The target is a PadR family transcriptional regulator from Actinoplanes rishiriensis, possibly a single domain of it.

Target sequence: MQRVDTTQLLKGVLDLAVLAVLRDEDGYGYDILRRLRAAGLDDVGDASVYGTLRRLFNAGFLNTYVVPSDEGPHRKYYALNAAGRAELQRSGKIWQGFASIMEDLLRDRGAA

Starting nanobody, numbered straight along the chain: EVQLVESGGGLVQAGGSLRLSCVASGITVSDSSMAWYRQPPGNERDWVATIGKRNTYYADSVKGRFTVSRDNAKNTLYLQMNSLEPEDTATYYCWDYFSSIWGQGTLVTVSS

A model of the two together, with the target as the first chain:
Amino acid sequence: MQRVDTTQLLKGVLDLAVLAVLRDEDGYGYDILRRLRAAGLDDVGDASVYGTLRRLFNAGFLNTYVVPSDEGPHRKYYALNAAGRAELQRSGKIWQGFASIMEDLLRDRGAA
Amino acid sequence: EVQLVESGGGLVQAGGSLRLSCVASGITVSDSSMAWYRQPPGNERDWVATIGKRNTYYADSVKGRFTVSRDNAKNTLYLQMNSLEPEDTATYYCWDYFSSIWGQGTLVTVSS
């Protein structure tokens, strides 16, 4: 059984996390997965990242280009476009407000 | 409004060099992933090179001969083309992944 709380929280923020990674630099699926895990999102899996990329591309937030590889399959890179940058800003503000509310709610106020 | 204006194309002998410029307005080139594409006569537009925030990528056919760069003070993307070959003959286009805008193109003709 997966860790439900971690999995549920990740589902709510993975779009935002992928947008933030792509703001820093273009990437292909496995590269993005590696960067998310390096940032501390250890529970993220391949299927979640590729599904997120498909969703964000279909929403008009990303552009793509293909880079040939000498010894393997071509790599499909994703780049954040203007709509994607705006969505990152919008969703980022919502997250910051939500995180602040949750910090307040989780604070122990009953002592002494 | 975003505009991309290419220049620097022309007729050049095989083995020669040209530097293409793409002057941007309405965006900041340092904030964008940008690319050069080319369209040979009678053919589809082919990817040439992409410059991201920290990385650059090149098509195999131009590696070692072409260099993409930008000048942030002039808000300009460059393509330095060396060791030109007749198969490099094409209209070269600047593309901005952030705004999803093409430039008008500049014609490069390489004679044998």
């Amino acid at each position: 059984m997966q860790r439900v709380d971690t999995t549920q929280l990740l589902k709510g923020v993975l779009d935002l996390a992928v947008l933030a990674v792509l703001r820093d630099e273009d990437g292909y699926g496995y590269d993005i997965l590696r960067r998310l895990r390096a940032a501390g999102l250890d529970d993220v899996g391949d299927a979640s990242v590729y599904g997120t990329l498909r969703r964000l591309f279909n929403a008009g937030f990303l552009n793509t280009y293909v880079v040939p590889s000498d010894e393997g399959p071509h790599r499909k890179y994703y780049a954040l476009n203007a709509a994607g940058r705006a969505e990152l800003q919008r969703s980022g503000k919502i997250w910051q407000g939500f995180a602040s509310i949750m910090e307040d709610l989780l604070r122990d106020r009953g002592a002494a | 409004e975003v505009q991309l204006v290419e220049s620097g194309g022309g007729l050049v002998q095989a083995g020669g060099s040209l530097r293409l410029s793409c002057v941007a307005s309405g965006i900041t080139v340092s904030d964008s992933s940008m690319a050069w594409y080319r369209q040979p006569p009678g053919n589809e537009r082919d990817w040439v090179a992409t410059i991201g925030k920290r990385n650059t990528y090149y098509a195999d056919s131009v590696k070692g001969r072409f260099t993409v760069s930008r000048d942030n003070a002039k808000n300009t993307l460059y393509l330095q083309m060396n060791s030109l070959e007749p198969e490099d003959t094409a209209t070269y286009y600047c593309w901005d992944y952030f705004s999803s805008i093409w430039g008008q193109g500049t014609l490069v003709t390489v004679s044998s």

Everything below is computed, structures and outcomes alike: a structure prediction model's rating of the interface, not a lab assay, decides how each mutant fares.

## Mutant 1: G52S

Gly52 sits in the nanobody's CDR2 and only grazes the target's Glu25 and Asp26, two acidic loop residues. The mutation adds a small hydroxyl side chain. Against the starting design, the G52S mutant wins on predicted affinity by a large margin, so it becomes the baseline. Ser52 now hydrogen-bonds to the target's Glu25 and rests against Asp26, while the nanobody's Asn55 gains its own hydrogen bond to Glu25. The likely reason is that a small polar group suits an acidic loop better than a bare glycine.

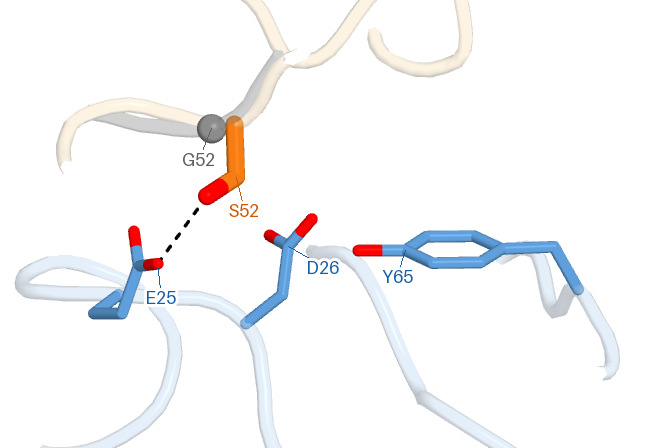
Close-up of G52S, with the old side chain in gray, the new one in orange, and the target's Glu25, Asp26 and Tyr65 in blue. Here and below, any dashes link polar atoms that lie close in one sampled model; some don't hold up in repeat predictions, and the text doesn't count them.

## Mutant 2: S30G

Ser30 is in CDR1 and has no lasting contact with the target. The mutation strips its side chain away. The predicted effect of S30G is neutral for binding, and the baseline stays. Gly30 has no lasting contact either, so there is probably little here to lose.

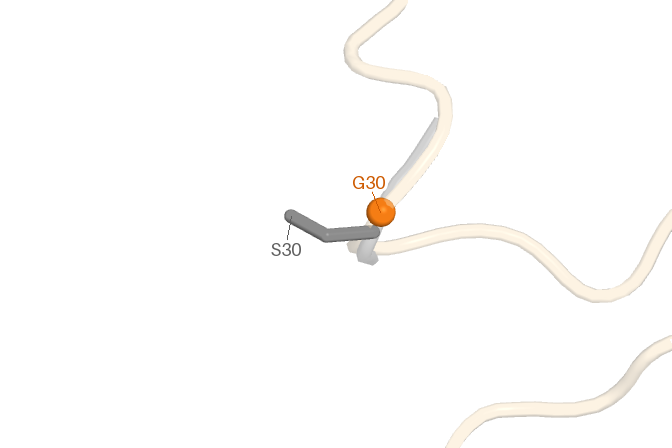
Close-up of S30G, where no target residue is near enough to be drawn.

## Mutant 3: S52R + N55W

Both mutations are in CDR2. In the baseline, Ser52 and Asn55 each hydrogen-bond to the target's Glu25, and Ser52 also rests against Asp26. Compared with the baseline, S52R + N55W produces much looser predicted binding, and it is dropped. The model can't place either new side chain reliably. Arginine's positive charge should suit an acidic loop, so bulk is the likelier problem, though the pair doesn't show which mutation does the harm.

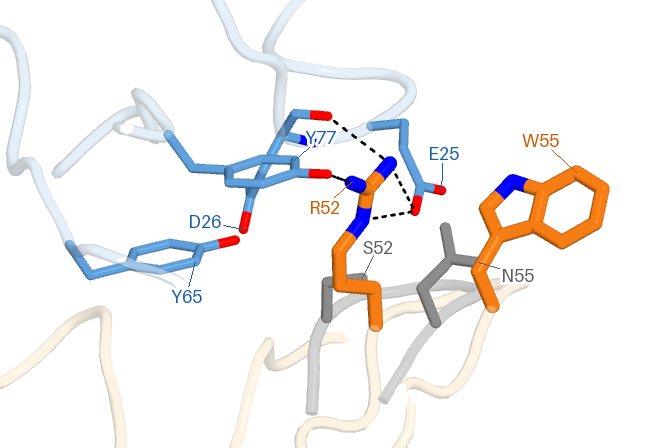
Close-up of S52R + N55W, with the target's Glu25, Asp26, Tyr65 and Tyr77.

## Mutant 4: S99N

Ser99 is in CDR3, between two residues that do touch the target, but has no lasting contact itself. The mutation gives it a longer polar side chain. S99N is predicted to be neutral for binding the target relative to the baseline, which stays. Asn99 just brushes the target's Ala82. Alanine offers an amide no polar partner in its side chain, which may be why nothing improves.

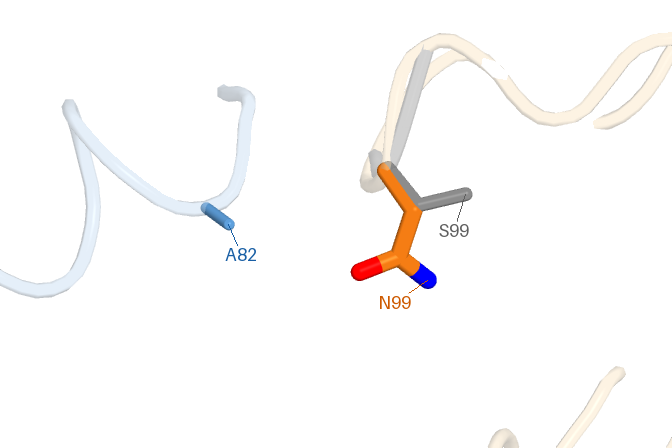
Close-up of S99N, with the target's Ala82.

## Mutant 5: F98L

Phe98 in CDR3 lies against the target's Asn81, Ala82 and Arg85, and its backbone hydrogen-bonds with the backbone of Ala82. The mutation swaps the ring for a smaller, branched greasy side chain. Against the baseline, the F98L mutant loses heavily on predicted affinity and isn't kept. The model has no reliable placement for Leu98. Leucine is still hydrophobic, so the missing piece is probably the flat aromatic ring.

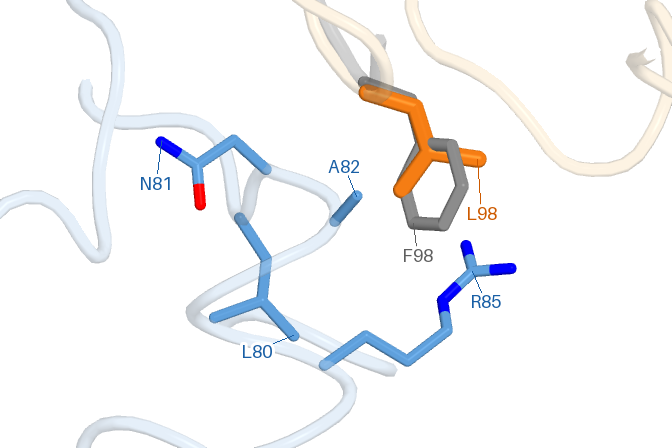
Close-up of F98L, with the target's Leu80, Asn81, Ala82 and Arg85.

## Mutant 6: Y57I

Tyr57, in CDR2, lies against the target's Tyr65, Val67 and Tyr77, a mostly greasy patch on the strands. The mutation keeps a hydrophobic side chain but removes the ring. The predicted effect of Y57I is strongly unfavorable for binding, so the baseline stays. Ile57 gets no dependable placement. Isoleucine is smaller and not aromatic, and it likely can't cover two tyrosines and a valine as tyrosine does.

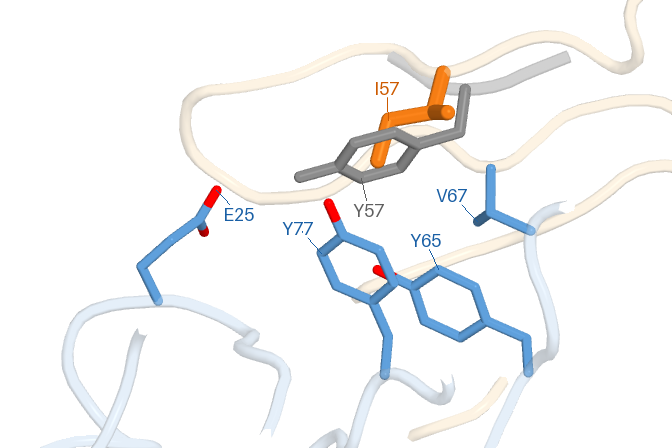
Close-up of Y57I, with the target's Glu25, Tyr65, Val67 and Tyr77.

## Mutant 7: Y97F + S100D

Both mutations are in CDR3. Tyr97 lies against the target's Asn63, Tyr65 and Ala79, and its backbone hydrogen-bonds to Asn63. Ser100 also hydrogen-bonds to Asn63. Compared with the baseline, Y97F + S100D produces far looser predicted binding and is set aside. Neither new residue can be placed with any trust. Y97F only removes a hydroxyl, while S100D adds size and a negative charge, so S100D is the natural suspect, but this mutant alone can't prove it.

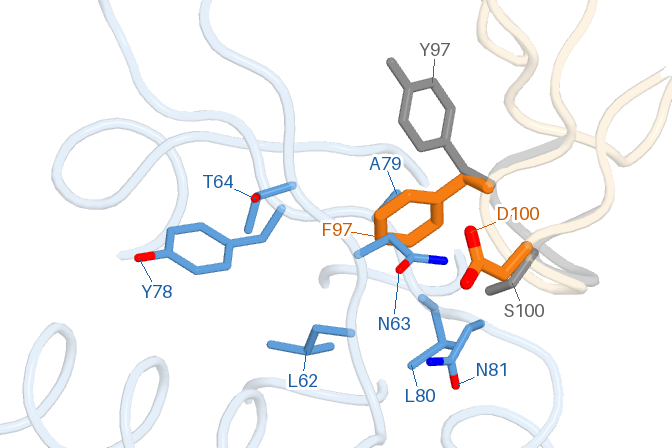
Close-up of Y97F + S100D laid onto the earlier design's pose, with the target's Leu62, Asn63, Thr64, Tyr78, Ala79, Leu80 and Asn81.

## Mutant 8: R54H + Y97W

In CDR2, Arg54's side chain hydrogen-bonds to the backbone of the target's Asp24, and its own backbone bonds to Glu25. In CDR3, Tyr97 has the Asn63, Tyr65 and Ala79 contacts described above. R54H + Y97W is predicted to be severely detrimental to binding the target relative to the baseline, which remains. Neither new side chain is placed reliably. Tryptophan may be too bulky at 97, but histidine is also shorter than arginine and the two changes aren't separated.

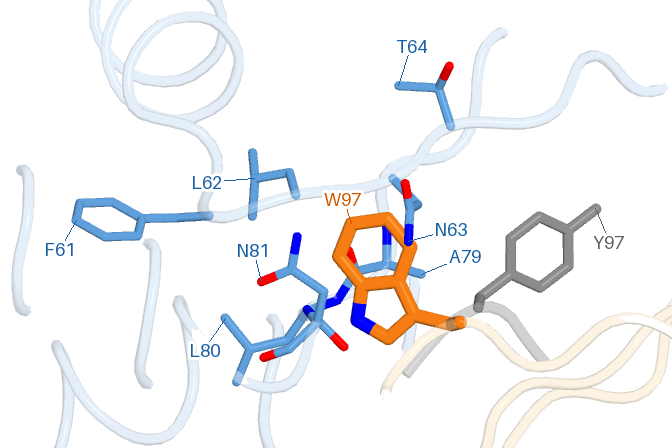
Close-up of the Y97W part of the mutant, laid onto the earlier design's pose, with the target's Phe61, Leu62, Asn63, Thr64, Ala79, Leu80 and Asn81.

## Mutant 9: D31L + S32I

These neighbors are in CDR1. Asp31 only skims the target's Arg85, and Ser32 has no lasting contact. The mutations replace a charged and a polar residue with two greasy ones. Against the baseline, the D31L + S32I mutant wins on predicted affinity, so both mutations carry forward in a new baseline. The contacts don't explain it: neither new residue holds onto the target, and Arg54 even loses its backbone hydrogen bond to Glu25. An indirect effect within the nanobody is possible, and credit can't be split between the two.

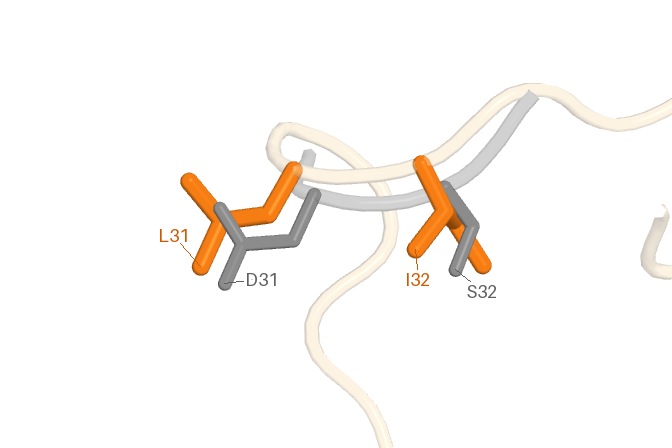
Close-up of D31L + S32I, where no target residue is near enough to be drawn.

## Mutant 10: T50L + Y57W

Both mutations are in CDR2. Thr50 lies against the target's Tyr65, and Tyr57 covers Tyr65, Val67 and Tyr77. The predicted effect of T50L + Y57W is strongly unfavorable for binding, and the baseline stays. Both new side chains keep the same target neighbors, but Lys53 loses its backbone hydrogen bond to Glu25 and Asn55 loses its bond to the same residue. Perhaps the added bulk shifts the loop. Which mutation is responsible stays open.

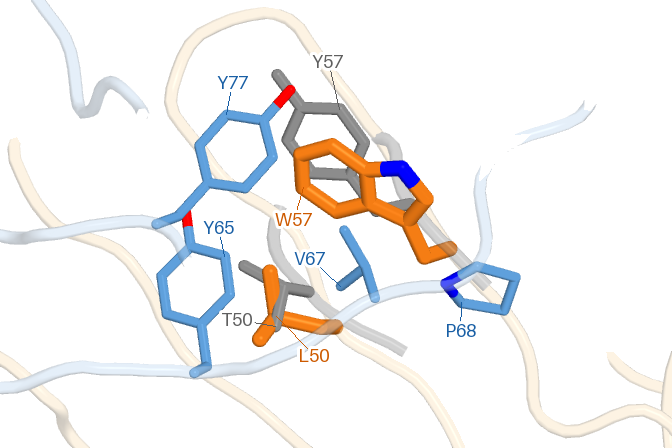
Close-up of T50L + Y57W, with the target's Tyr65, Val67, Pro68 and Tyr77.

## Mutant 11: R54N

In the current baseline, Arg54's side chain hydrogen-bonds to the backbone of the target's Asp24 and lies along Glu25. The mutation makes it shorter and uncharged. Compared with the baseline, R54N produces equivalent predicted binding, so nothing changes. Asn54 hydrogen-bonds to Glu25 through both side chain and backbone, while Lys53 loses its backbone bond there. The gains and losses plausibly cancel, which suggests a positive charge isn't essential at this position.

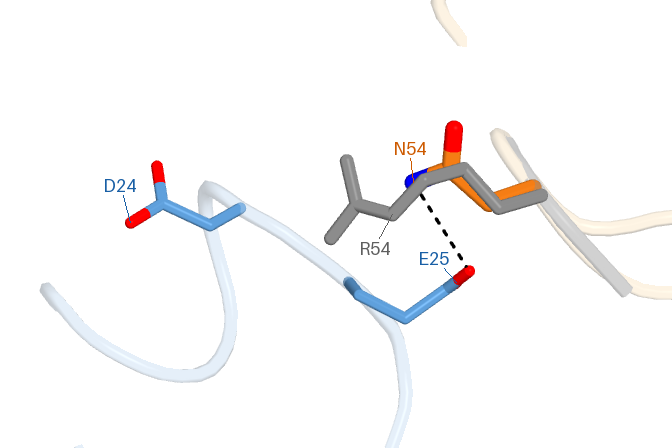
Close-up of R54N, with the target's Asp24 and Glu25.

## Mutant 12: F98Y

Phe98 still lies against the target's Asn81, Ala82 and Arg85 and pairs with the backbone of Ala82. The mutation adds one hydroxyl to the ring. F98Y is predicted to be neutral for binding the target relative to the baseline, which stays. Tyr98 keeps every one of those contacts. With the ring preserved, the extra hydroxyl seems to be tolerated without earning anything.

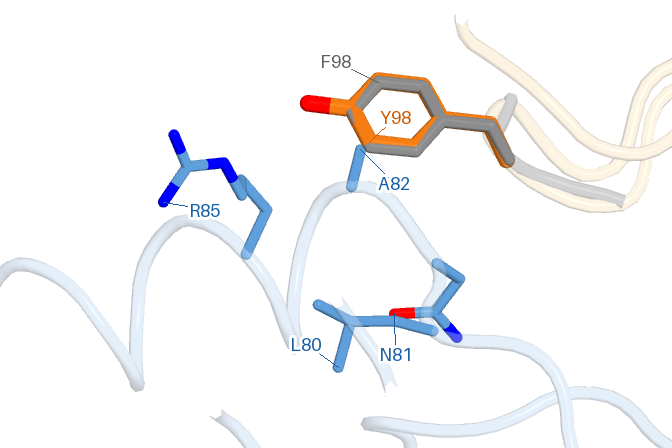
Close-up of F98Y, with the target's Leu80, Asn81, Ala82 and Arg85.

## Mutant 13: Y57R

Tyr57 covers the target's Tyr65, Val67 and Tyr77. The mutation replaces its ring with a long, positively charged chain. Against the baseline, the Y57R mutant loses on predicted affinity by a wide margin and isn't kept. Arg57 still touches Val67 and Tyr77, and even hydrogen-bonds to Tyr77, but it no longer covers Tyr65. One new hydrogen bond probably doesn't repay putting a charge on a largely greasy, aromatic patch.

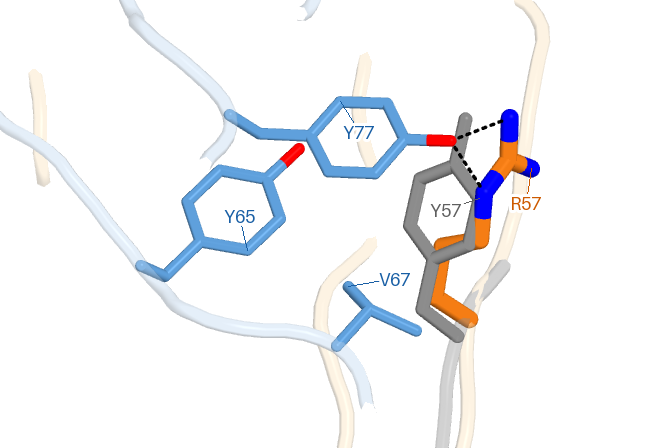
Close-up of Y57R, with the target's Tyr65, Val67 and Tyr77.

## Mutant 14: S100G

Ser100 in CDR3 hydrogen-bonds to the target's Asn63. The mutation removes the side chain altogether. The predicted effect of S100G is unfavorable for binding, and the baseline stays. Gly100 has no lasting target contact. Losing the serine hydroxyl, and the bond with it, is the simplest explanation.

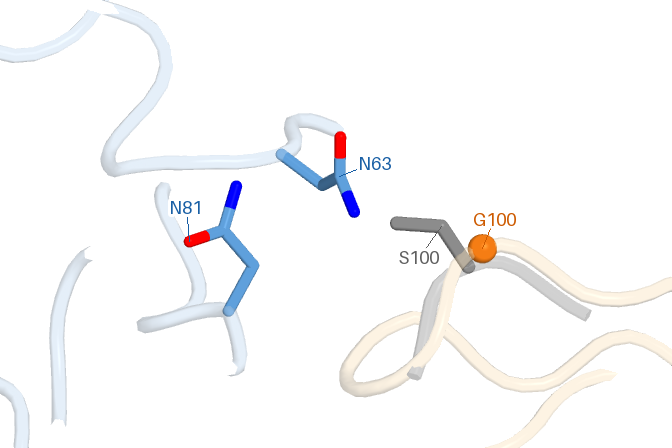
Close-up of S100G, with the target's Asn63 and Asn81.

## Mutant 15: Y58H + Y97F

Tyr58 in CDR2 only skims the target's Pro68, while Tyr97 in CDR3 lies against Asn63, Tyr65 and Ala79 with a backbone bond to Asn63. Compared with the baseline, Y58H + Y97F produces equivalent predicted binding, so neither mutation is carried forward. His58 loses its light contact, Phe97 keeps all of Tyr97's, and the nanobody's Trp47 now reaches Tyr65. The ring at 97 seems to matter more than its hydroxyl, unless the two mutations offset each other.

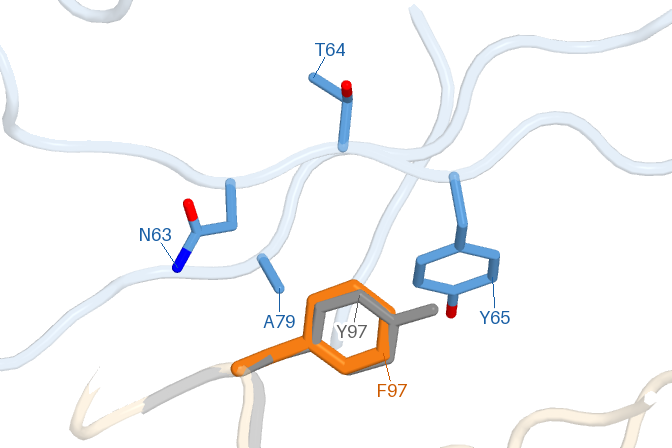
Close-up of the Y97F part of the mutant, with the target's Asn63, Thr64, Tyr65 and Ala79.

## Mutant 16: Y57F

Tyr57 again, over the target's Tyr65, Val67 and Tyr77. This mutation removes only the hydroxyl. Y57F is predicted to be neutral for binding the target relative to the baseline, which stays. Phe57 keeps all three neighbors, so the ring probably does the work here.

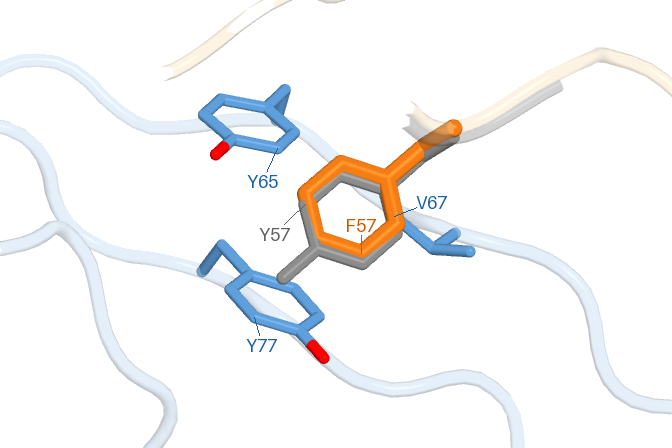
Close-up of Y57F, with the target's Tyr65, Val67 and Tyr77.

## Mutant 17: Y97E

Tyr97 has the same contacts with the target's Asn63, Tyr65 and Ala79. The mutation trades its ring for a negatively charged chain. Against the baseline, the Y97E mutant loses very heavily on predicted affinity and is dropped. Glu97 has no trustworthy placement. A charged, non-aromatic side chain is likely a poor replacement for a ring resting against Tyr65 and Ala79.

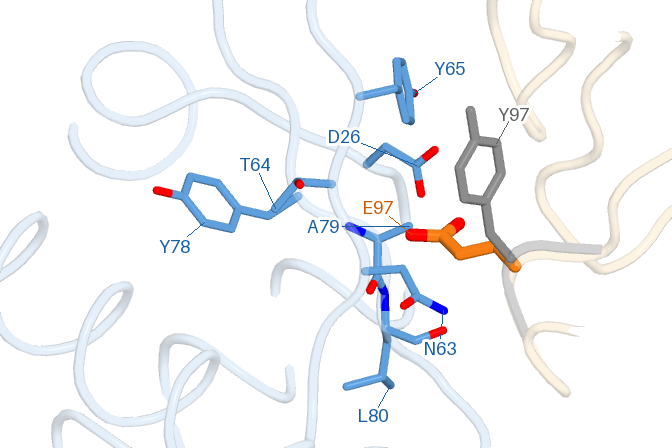
Close-up of Y97E laid onto the earlier design's pose, with the target's Asp26, Asn63, Thr64, Tyr65, Tyr78, Ala79 and Leu80.

## Mutant 18: S100P

Ser100 hydrogen-bonds to the target's Asn63. The mutation puts in a rigid ring with no hydroxyl. The predicted effect of S100P is strongly unfavorable for binding, and the baseline stays. The model finds no dependable placement for Pro100. Proline can't replace the serine's hydrogen bond, and its stiffness may also disturb the loop.

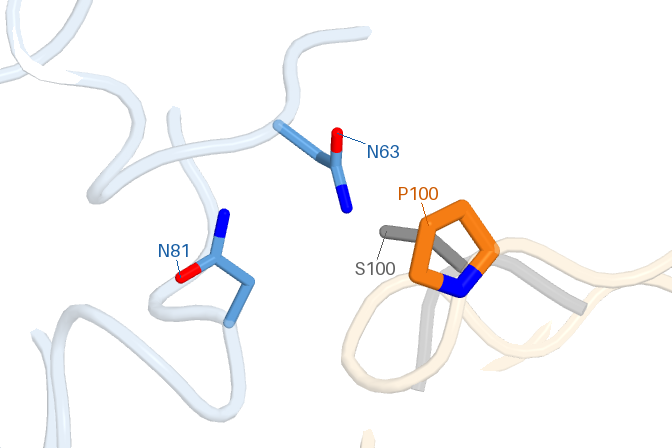
Close-up of S100P laid onto the earlier design's pose, with the target's Asn63 and Asn81.

## Where it ends up

The best design is the start plus G52S + D31L + S32I, predicted to bind far better than the start.

Final nanobody: EVQLVESGGGLVQAGGSLRLSCVASGITVSLISMAWYRQPPGNERDWVATISKRNTYYADSVKGRFTVSRDNAKNTLYLQMNSLEPEDTATYYCWDYFSSIWGQGTLVTVSS

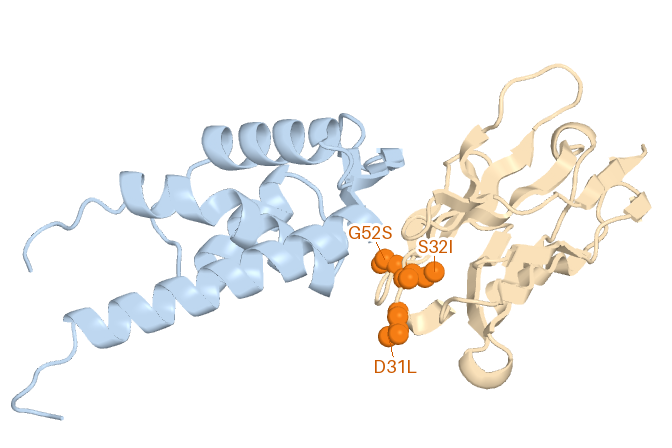
The whole final complex, with the target in pale blue, the nanobody in pale orange, and the side chains that differ from the start as orange spheres.

## What this target wants from a binder

The predictions favor aromatic rings at three nanobody positions. Position 57 covers the target's Tyr65, Val67 and Tyr77 and accepts Tyr or Phe; Ile and Arg fare far worse, and Trp fails only alongside T50L. Position 98, against Asn81, Ala82 and Arg85, takes Phe or Tyr but not Leu. Position 97, near Asn63, Tyr65 and Ala79, favors Tyr and probably Phe, while Glu does badly and Trp is suspect.

Facing the target's acidic loop at Glu25 and Asp26, they favor small polar side chains: Ser at 52, and Asn at 55, though 55 is never tested alone. Position 54 is looser, with Arg and Asn equivalent. At 100, keep the Ser that bonds to Asn63: Gly is worse, Pro much worse, and Asp doubtful.

In CDR1, Leu31 + Ile32 help as a pair for reasons the contacts don't show. Above all, avoid losing the rings at 57 and 98, charging 57 or 97, or crowding CDR2 with bulk.